# Substitutions in an antibody Fv against a bacterial histidine kinase

The starting design was an antibody Fv modelled against a bacterial histidine kinase, of which the sequence here may be a single domain. Every structure and binding effect described below was computed, and none was measured.

Target: MKILLVDDEVELVSAMAERLSFRGIDADWTDNGEDAMRMAAENEYAVAVLDMKMPKISGLELQEKLSGAHPNMHFIFLSGHGSESDFKAGCAAGCNYLIKPIDLEKLLEKIHEVTG

Starting design: VH: EVQLVESGGGLVQPGGSLRLSCAASGFKFILYKMNWVRQAPGKGLEWVGEIKNEYRSYTTHYAESVKGRFTISRDDSKNSLYLQMNSLKTEDTAVYYCARLEPFSDSDDPSKSEKAPWGQGTTVTVSS VL: DIVMTQTPLSLSVTPGQPASISCKSSQSLQESPTLTALNWVLQKPGQSPQRLIYEASIRDSGVPDRFSGSGSGTDFTLKISRVEAEDVGVYYCMQLYSLPTFGQGTKLEIK

This is the structural model for those sequences.
């Protein structure tokens, strides 16, 4: 399976993609929503992992655009510590999320859960 | 807490067979590549082999010294790793460890990095 | 196979003094610009091996800051700024670029 990581912290998101590859999950990454939409049009991604707060576009706004074009794609959101309650208030019931800083094992478990 | 516990070591004659087990707990075993590493008496560490996870189709690799004689398997439903050793030689005498061997930390927070676990080891003695 | 060469193989140090261990690989261990596949492992007397340093230079949680790793490509160094009695044991470098291989080990003793 192949996943897409979208997070404006380039050093962290690129390192996460490498760790996922070591665990057998092929991952592409980008630091902005415009590239994310282009990459999703060019590749089949089973899961998109979206940072909630990015310049120009929120994770929720990006999910709306991606899910409209890719109805079978699953989504996992990354939320900052201390903004969890605001995120829960704006997110539909049952959305999948993880609290930063990210633990690779927990991310892998969530990917397994949404794709299984 | 994360634990790996080896068992099944013992005394065996050259040409014999032995099966080692490793019980994993405290982590999601099915997500991880697992390794066997051995240490002959008074010697350094030697990697024996690996078995990858489901996403890598459980592919195995072995050190040249054990190819064709040793077989690694896993049972994800039992959180267990195994080493089947056949055609044992006296040079196979060692303490055998199961381990997660990783070039990084699972956490992107450096203050919360966790050491990749090693078991306590089980002793295999091959002698007449 | 990638050959890992450690020097020295034995080191006897007065408490409070520095120690340095060299590890050289037969080929580059740069998996990518952001991943150096070199770990340092310590085996204390009577104990199982434990990872000390990963990615050539990053200390695992709980490892004292007197330990530092450095290097890239094929040449790596582990330094202990002030050796303490609890630092005795055998230090191994290990590569994870390909099928894992270890250095020969460096036994650290207190003089």
């Amino acid at each position: 399976m192949k996943i897409l990581l979208v997070d404006d912290e380039v050093e962290l998101v690129s390192a996460m993609a490498e760790r996922l590859s070591f665990r057998g999950i092929d991952a592409d990454w980008t630091d902005n929503g415009e590239d994310a939409m282009r990459m999703a049009a060019e590749n089949e991604y089973a899961v998109a992992v979206l940072d909630m707060k990015m310049p120009k576009i929120s994770g929720l706004e990006l999910q709306e655009k991606l899910s409209g074009a890719h109805p079978n794609m699953h989504f996992i959101f990354l939320s900052g510590h201390g903004s969890e309650s605001d995120f829960k208030a704006g997110c539909a019931a049952g959305c999948n999320y993880l609290i930063k800083p990210i633990d690779l094992e927990k991310l892998l478990e969530k990917i397994h859960e949404v794709t299984g | 807490e994360v634990q790996l516990v080896e068992s099944g070591g013992g005394l065996v004659q050259p040409g014999g067979s032995l099966r080692l087990s490793c019980a994993a707990s405290g982590f999601k075993f099915i997500l991880y590549k697992m390794n066997w590493v051995r240490q002959a008496p008074g010697k350094g560490l030697e990697w024996v082999g690996e078995i990858k996870n489901e996403y890598r189709s459980y592919t195995t690799h072995y050190a040249e010294s054990v190819k064709g004689r040793f077989t690694i398997s896993r049972d994800d439903s039992k959180n267990s790793l195994y080493l089947q050793m056949n055609s044992l030689k006296t040079e196979d005498t060692a303490v055998y460890y199961c381990a997660r061997l990783e070039p990084f930390s699972d956490s992107d927070d450096p203050s919360k990095s966790e050491k990749a676990p090693w078991g306590q080891g089980t002793t295999v003695t091959v002698s007449s | 196979d990638i050959v890992m060469t450690q020097t020295p193989l034995s080191l006897s140090v007065t408490p409070g003094q520095p120690a340095s261990i060299s590890c050289k690989s037969s080929q580059s261990l740069q998996e990518s610009p952001t991943l150096t596949a070199l770990n340092w492992v310590l085996q204390k007397p009577g104990q199982s091996p434990q990872r000390l340093i990963y990615e050539a230079s990053i200390r695992d949680s709980g490892v004292p800051d007197r330990f530092s790793g450095s290097g890239s490509g094929t040449d790596f160094t582990l330094k202990i700024s002030r050796v303490e009695a609890e630092d005795v044991g055998v230090y191994y470098c290990m590569q994870l670029y390909s099928l894992p291989t270890f250095g020969q080990g460096t036994k650290l003793e207190i003089k």

The prefixes H: and L: mark the antibody's heavy and light chains, and residues without a prefix belong to the target. Numbering runs sequentially along each chain.

The Fv sat across two stretches of the target, Glu18 to Asp26 and Pro101 to His112, mainly through its heavy chain. CDR-H3 reached over both, with H:Phe104 lying between them. Target Arg23 formed salt bridges with H:Glu102 and H:Asp106 and rested against H:Tyr32 of CDR-H1. CDR-H2 covered Gly24 to Asp26, while the light chain met Glu18 through L:Ser32.

## H:S105D

Replacing H:Ser105 in CDR-H3 with aspartate was predicted to be strongly deleterious. The serine had only grazed Arg19, and the variant could not be placed reliably on the target. Another carboxylate may have disturbed an already acidic loop, but so faint a contact did not explain the loss. The starting design was kept.

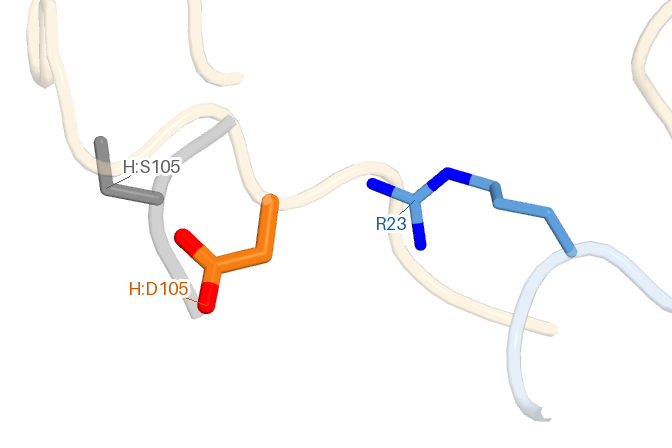
H:S105D is shown with target Arg23, with the old side chain in gray, the new one in orange and the target in blue. Only one of the repeated predictions is pictured each time, with dashes for its possible hydrogen bonds; the text counts only contacts that most of the models share.

## H:S107W

With tryptophan in place of H:Ser107, the design came out far behind the start in the prediction. This CDR-H3 serine had lain at the fringe of Arg19, Ile102 and Asp103. No dependable binding mode emerged for the variant, perhaps because the loop had no room for an indole. A lightly contacting residue does not necessarily border empty space.

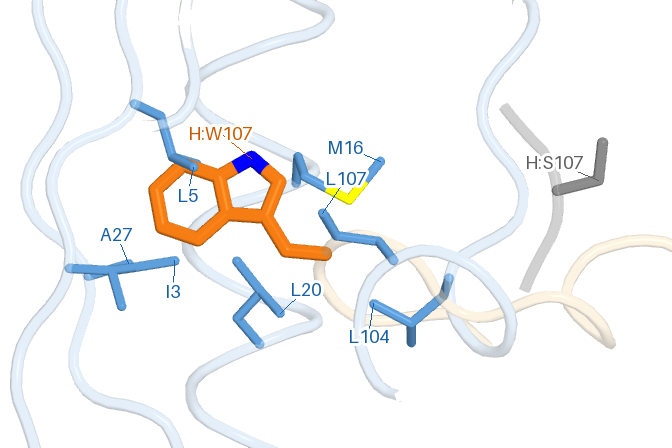
H:S107W is laid onto the earlier pose, with target residues including Met16, Leu20 and Leu104.

## L:L35R

The predicted effect of arginine at L:Leu35, in CDR-L1, was strongly negative. Leucine had brushed Glu18, so a salt bridge might have seemed possible, yet the modelled complex became uncertain. A long cation may have fitted poorly beside a helix that also carried Arg19.

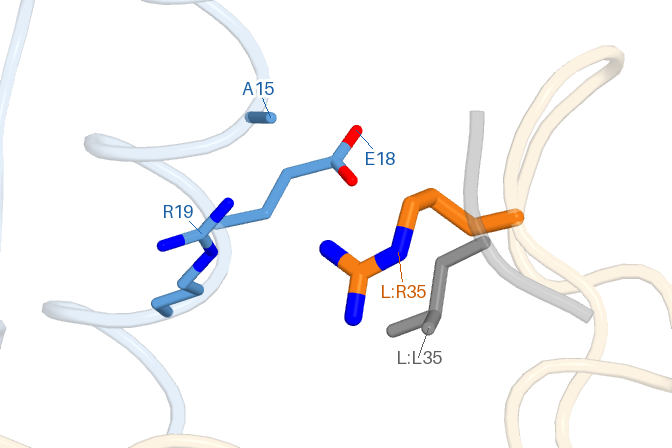
L:L35R is superimposed on the earlier pose beside target Ala15, Glu18 and Arg19.

## H:F104L

The design with leucine at H:Phe104 was predicted to bind far worse than the start. From CDR-H3, the phenyl ring had nestled among Arg19, Phe22, Arg23 and Leu104, whereas the leucine variant had no trustworthy placement. Leucine remained hydrophobic but lacked the flat face that probably suited the neighbouring aromatic and guanidinium groups.

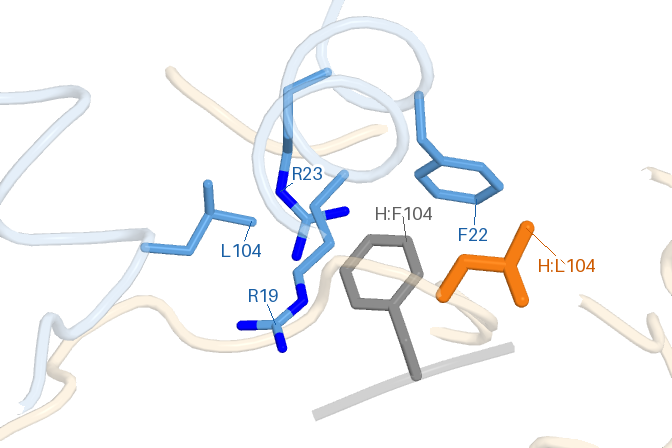
H:F104L is laid onto the earlier pose among target Arg19, Phe22, Arg23 and Leu104.

## H:Y32N

Changing H:Tyr32 to asparagine had a large negative predicted effect. The CDR-H1 tyrosine had leaned on both Arg23 and Glu105, spanning the two target helices. The variant's position was too uncertain to assign contacts, but a short amide probably could not cover the same surface.

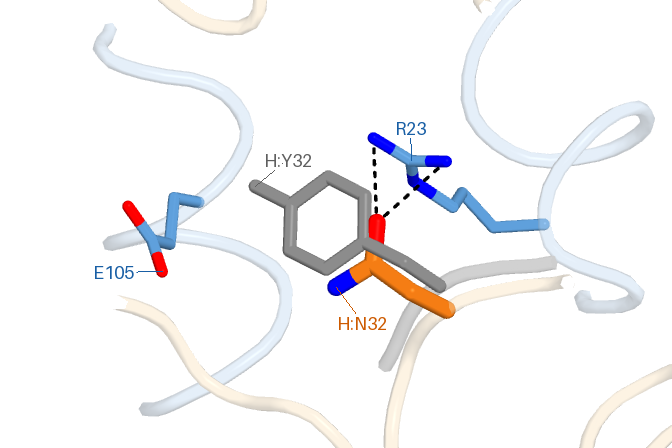
H:Y32N is shown with target Arg23 and Glu105.

## H:D106R

Reversing the charge of H:Asp106 with arginine was predicted to be highly deleterious. This CDR-H3 aspartate had paired with Arg23, rested on Leu104 and shared a main-chain hydrogen bond with it, although it also lay near the acidic Asp103 and Glu105. Arginine gave no credible complex. Any attraction to those acids was plausibly outweighed by its bulk and by repulsion from Arg23.

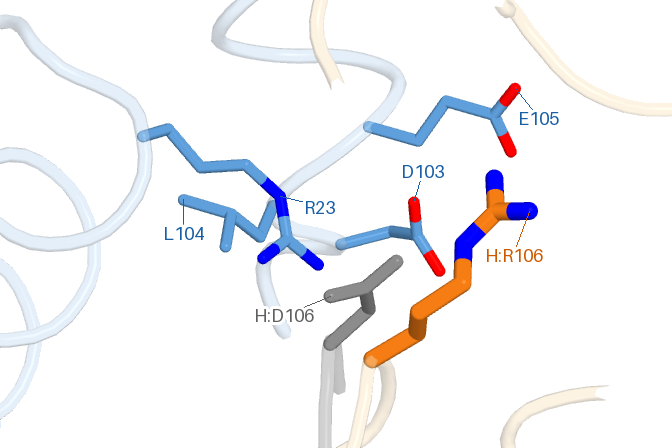
H:D106R is overlaid on the earlier pose with target Arg23, Asp103, Leu104 and Glu105.

## H:Y55R

Arginine at H:Tyr55 left the design far behind the start in the prediction. In CDR-H2, the tyrosine had lain over Gly24 and Ile25 and formed a hydrogen bond with His112. The variant found no well-defined position, suggesting that a flexible, charged side chain could not stand in for a rigid ring with a polar tip.

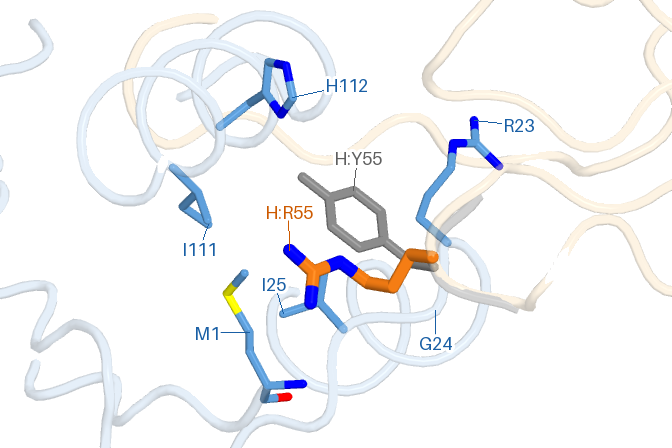
H:Y55R is laid onto the earlier pose, with target residues including Gly24, Ile25 and His112.

## H:F104W

Enlarging H:Phe104 to tryptophan was predicted to make binding much worse. Phenylalanine had fitted among Arg19, Phe22, Arg23 and Leu104, but no reliable arrangement was obtained with the larger ring. Taken with the leucine result, this suggested a site selective for size and shape, where neither hydrophobicity nor aromaticity was enough.

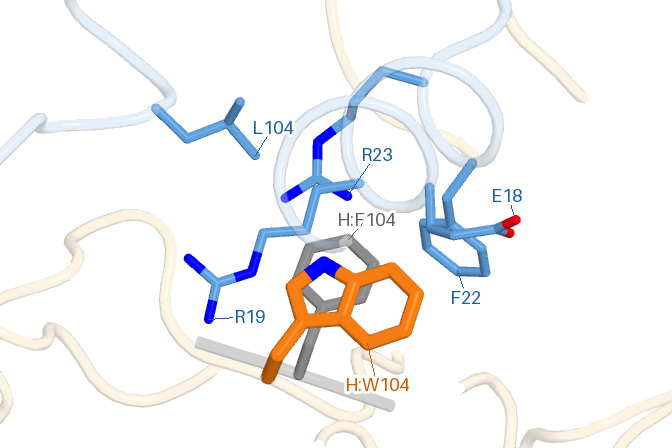
H:F104W is shown with target Glu18, Arg19, Phe22, Arg23 and Leu104.

## L:L35H

Histidine at L:Leu35 had a strongly negative predicted effect. The variant could not be positioned with confidence, and leucine's marginal contact with Glu18 did not account for that. Since arginine had also fared badly, the position may have needed a nonpolar side chain, perhaps to support CDR-L1. The start remained the best design so far.

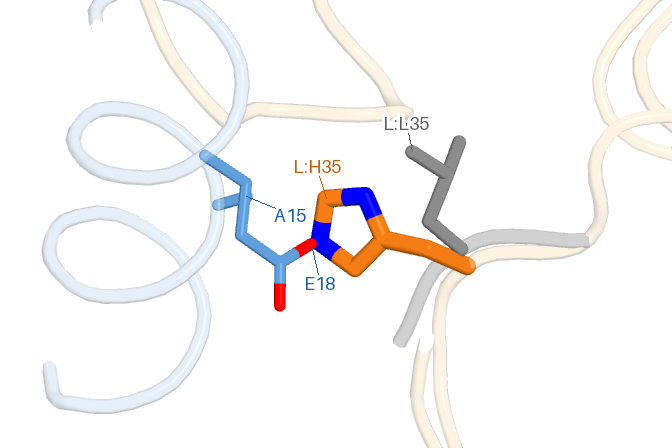
L:L35H is superimposed on the earlier pose near target Ala15 and Glu18.

## H:D106N

With asparagine replacing H:Asp106, the design was predicted to bind far better than the start. The salt bridge to Arg23 became a hydrogen bond, both the packing and the main-chain hydrogen bond with Leu104 survived, and the position no longer held a negative charge near Asp103 and Glu105. Elsewhere, L:Glu55 gained a salt bridge to Arg19, and H:Asp108 stopped packing against Ile102.

The likely lesson was that a salt bridge must be weighed against its surroundings. A neutral amide of similar size could engage Arg23 without being repelled by it or by the acids, which neither aspartate nor arginine could manage. H:D106N was carried forward.

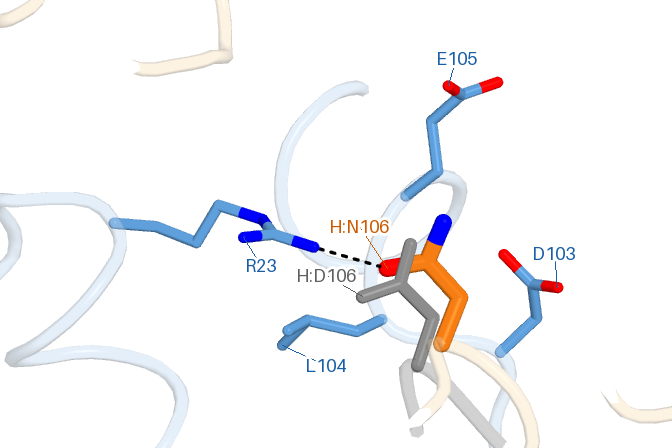
H:D106N is shown with target Arg23, Asp103, Leu104 and Glu105.

## H:K33F

Added to that design, phenylalanine at H:Lys33 was predicted to be beneficial. The CDR-H1 lysine had touched Phe22 alone, whereas the ring spread across Phe22, Arg23 and Gly24. Broader packing, and perhaps the removal of a positive charge near Arg23, apparently outweighed the loss of the H:Arg56 hydrogen bond to the Ser21 backbone and of the H:Glu102 contact with Phe22. The substitution was retained.

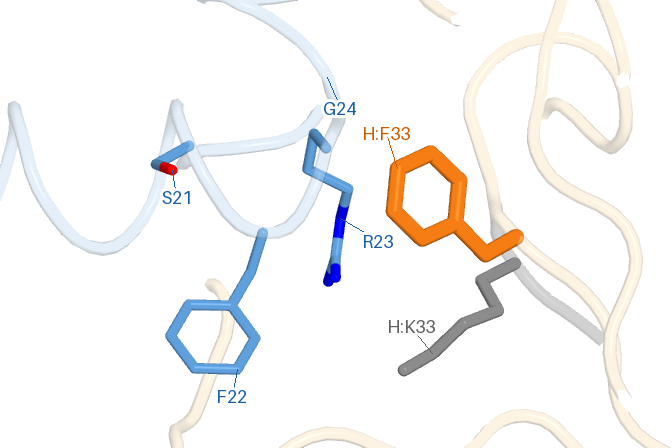
H:K33F is shown against target Ser21, Phe22, Arg23 and Gly24.

## L:E31H

Histidine at L:Glu31 came out ahead of the best design so far in the prediction. The CDR-L1 glutamate had made no persistent target contact, while histidine formed a hydrogen bond with Glu18 and lay against both Glu18 and Phe22. H:Asp108 lost a hydrogen bond to the Ile102 backbone. An imidazole probably suited this patch because it could donate a hydrogen bond to the acid and offer a flat face to the phenyl ring. L:E31H joined H:D106N+H:K33F.

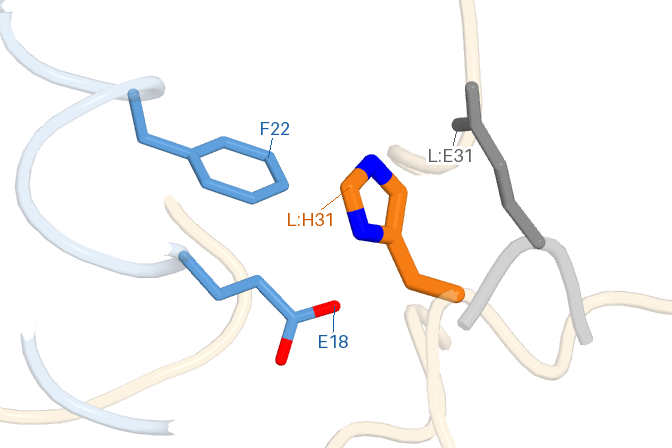
L:E31H is shown beside target Glu18 and Phe22.

## H:E102D

Shortening H:Glu102 to aspartate was predicted to be neutral. Either acid formed the salt bridge from CDR-H3 to Arg23, although H:Leu31 lost its contact with Glu109 in the variant. The pairing seemed to tolerate a small change in reach, and glutamate was kept.

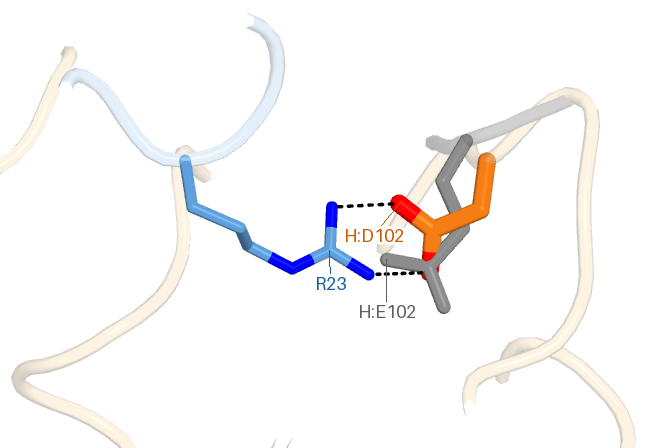
H:E102D is shown with target Arg23.

## H:Y32E

The design with glutamate at H:Tyr32 was predicted to bind worse than the best design so far. Glutamate still lay against Arg23 and added a salt bridge to it, but gave up the packing and hydrogen bond that tyrosine by then made with Glu105. H:Phe104 also lost contact with Arg23, while H:Arg56 gained a hydrogen bond to the Gly24 backbone. As with asparagine, the result suggested that tyrosine's value lay in spanning both helices, and it stayed.

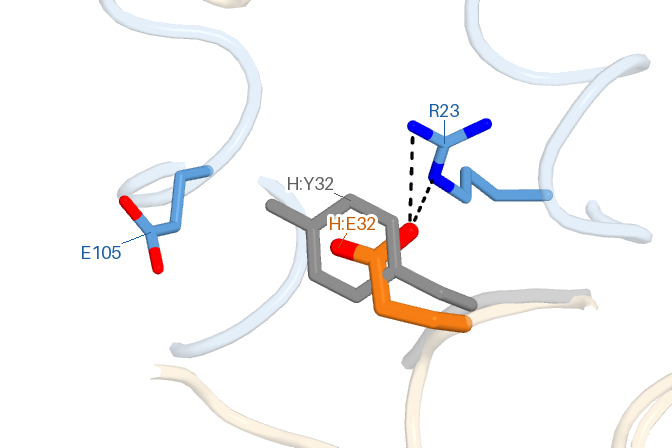
H:Y32E is shown with target Arg23 and Glu105.

## H:R56A

Trimming H:Arg56 to alanine came out about level in the prediction. The CDR-H2 arginine had rested on Gly24 and paired with Asp26, whereas alanine merely skimmed Gly24. That salt bridge apparently contributed little overall, as can happen when water competes for exposed charges. The substitution was not adopted.

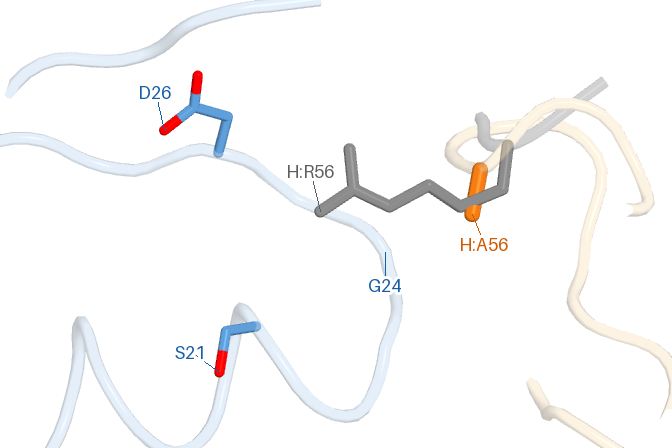
H:R56A is shown near target Ser21, Gly24 and Asp26.

## H:E54S

Serine at H:Glu54 had essentially no predicted effect. The glutamate had only just reached His112, and serine made no lasting contact with the target. This CDR-H2 position seemed peripheral, and the best design so far was unchanged.

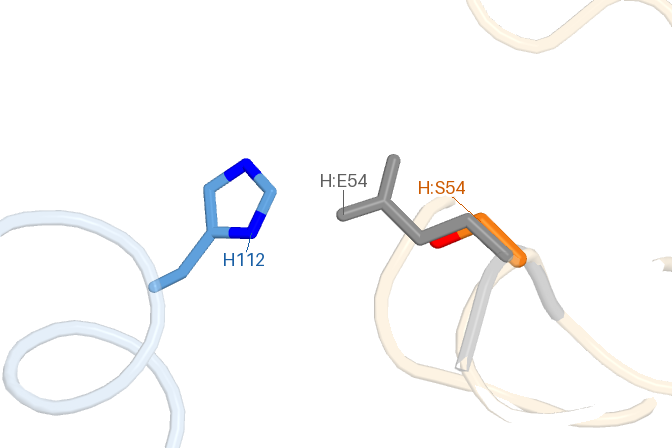
H:E54S is shown with target His112.

## H:Y55I

The predicted effect of isoleucine at H:Tyr55 was negative. Tyrosine had covered Met1, Gly24 and Ile25 and formed a hydrogen bond with His112, but isoleucine reached only Ile25. Nearby, H:Ile30 lost contact with His112, and H:Arg56 exchanged its Asp26 salt bridge for a hydrogen bond to the Gly24 backbone. Together with the arginine result, this pointed to a preference for a broad ring bearing a hydroxyl, although neither variant separated those features. Tyrosine was kept.

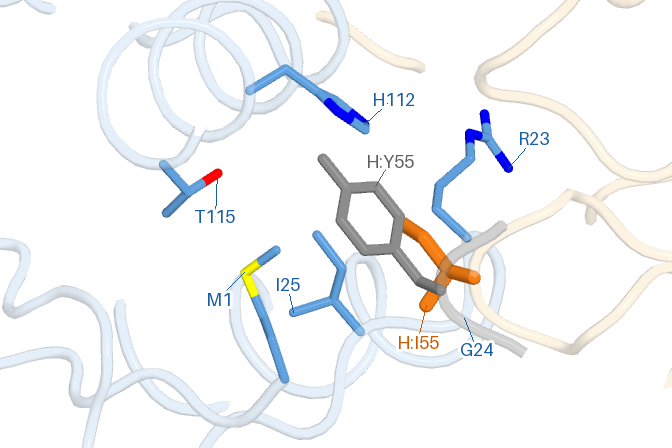
H:Y55I is shown with target residues including Met1, Gly24, Ile25 and His112.

## The final design: H:K33F+H:D106N+L:E31H

The best design overall carried H:K33F+H:D106N+L:E31H and was predicted to bind far better than the start, with a confidently modelled interface.

Final design: VH: EVQLVESGGGLVQPGGSLRLSCAASGFKFILYFMNWVRQAPGKGLEWVGEIKNEYRSYTTHYAESVKGRFTISRDDSKNSLYLQMNSLKTEDTAVYYCARLEPFSNSDDPSKSEKAPWGQGTTVTVSS VL: DIVMTQTPLSLSVTPGQPASISCKSSQSLQHSPTLTALNWVLQKPGQSPQRLIYEASIRDSGVPDRFSGSGSGTDFTLKISRVEAEDVGVYYCMQLYSLPTFGQGTKLEIK

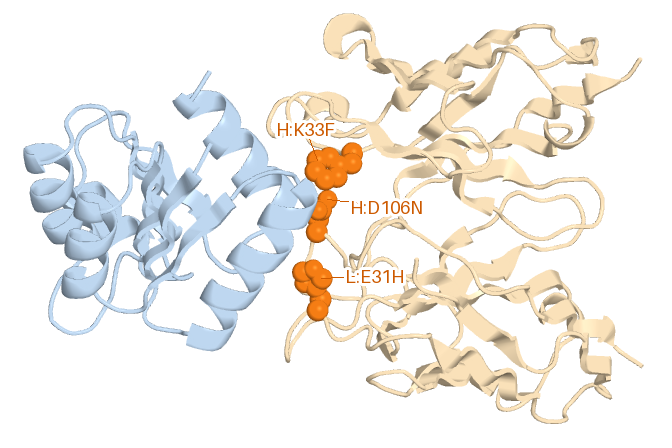
The whole final complex is shown with the target in pale blue, the binder in pale orange and the side chains that differ from the start as orange spheres.

## What this target wants from a binder

The predictions favored aromatic side chains around target Phe22, Arg23 and Gly24. H:Phe104 filled a site that accepted neither leucine nor tryptophan, and H:Phe33 broadened the packing. H:Tyr32 and H:Tyr55 combined ring contacts with hydrogen bonds to Glu105 and His112, respectively.

Among polar contacts, they favored a small neutral amide at H:Asn106, where Arg23 lay close to Asp103 and Glu105, and accepted either acid at H:Glu102 as a partner for Arg23. On the light chain, they favored L:His31 and the nonpolar L:Leu35, both of which ended up against Glu18 and Phe22. H:Glu54 and H:Arg56 each tolerated a smaller residue.

The predictions argued against placing a charge of either sign at H:Asn106, an acid at H:Ser105, a bulky ring at H:Ser107, or arginine or histidine at L:Leu35. They also argued against giving up a well-fitted aromatic ring, even in exchange for a new salt bridge.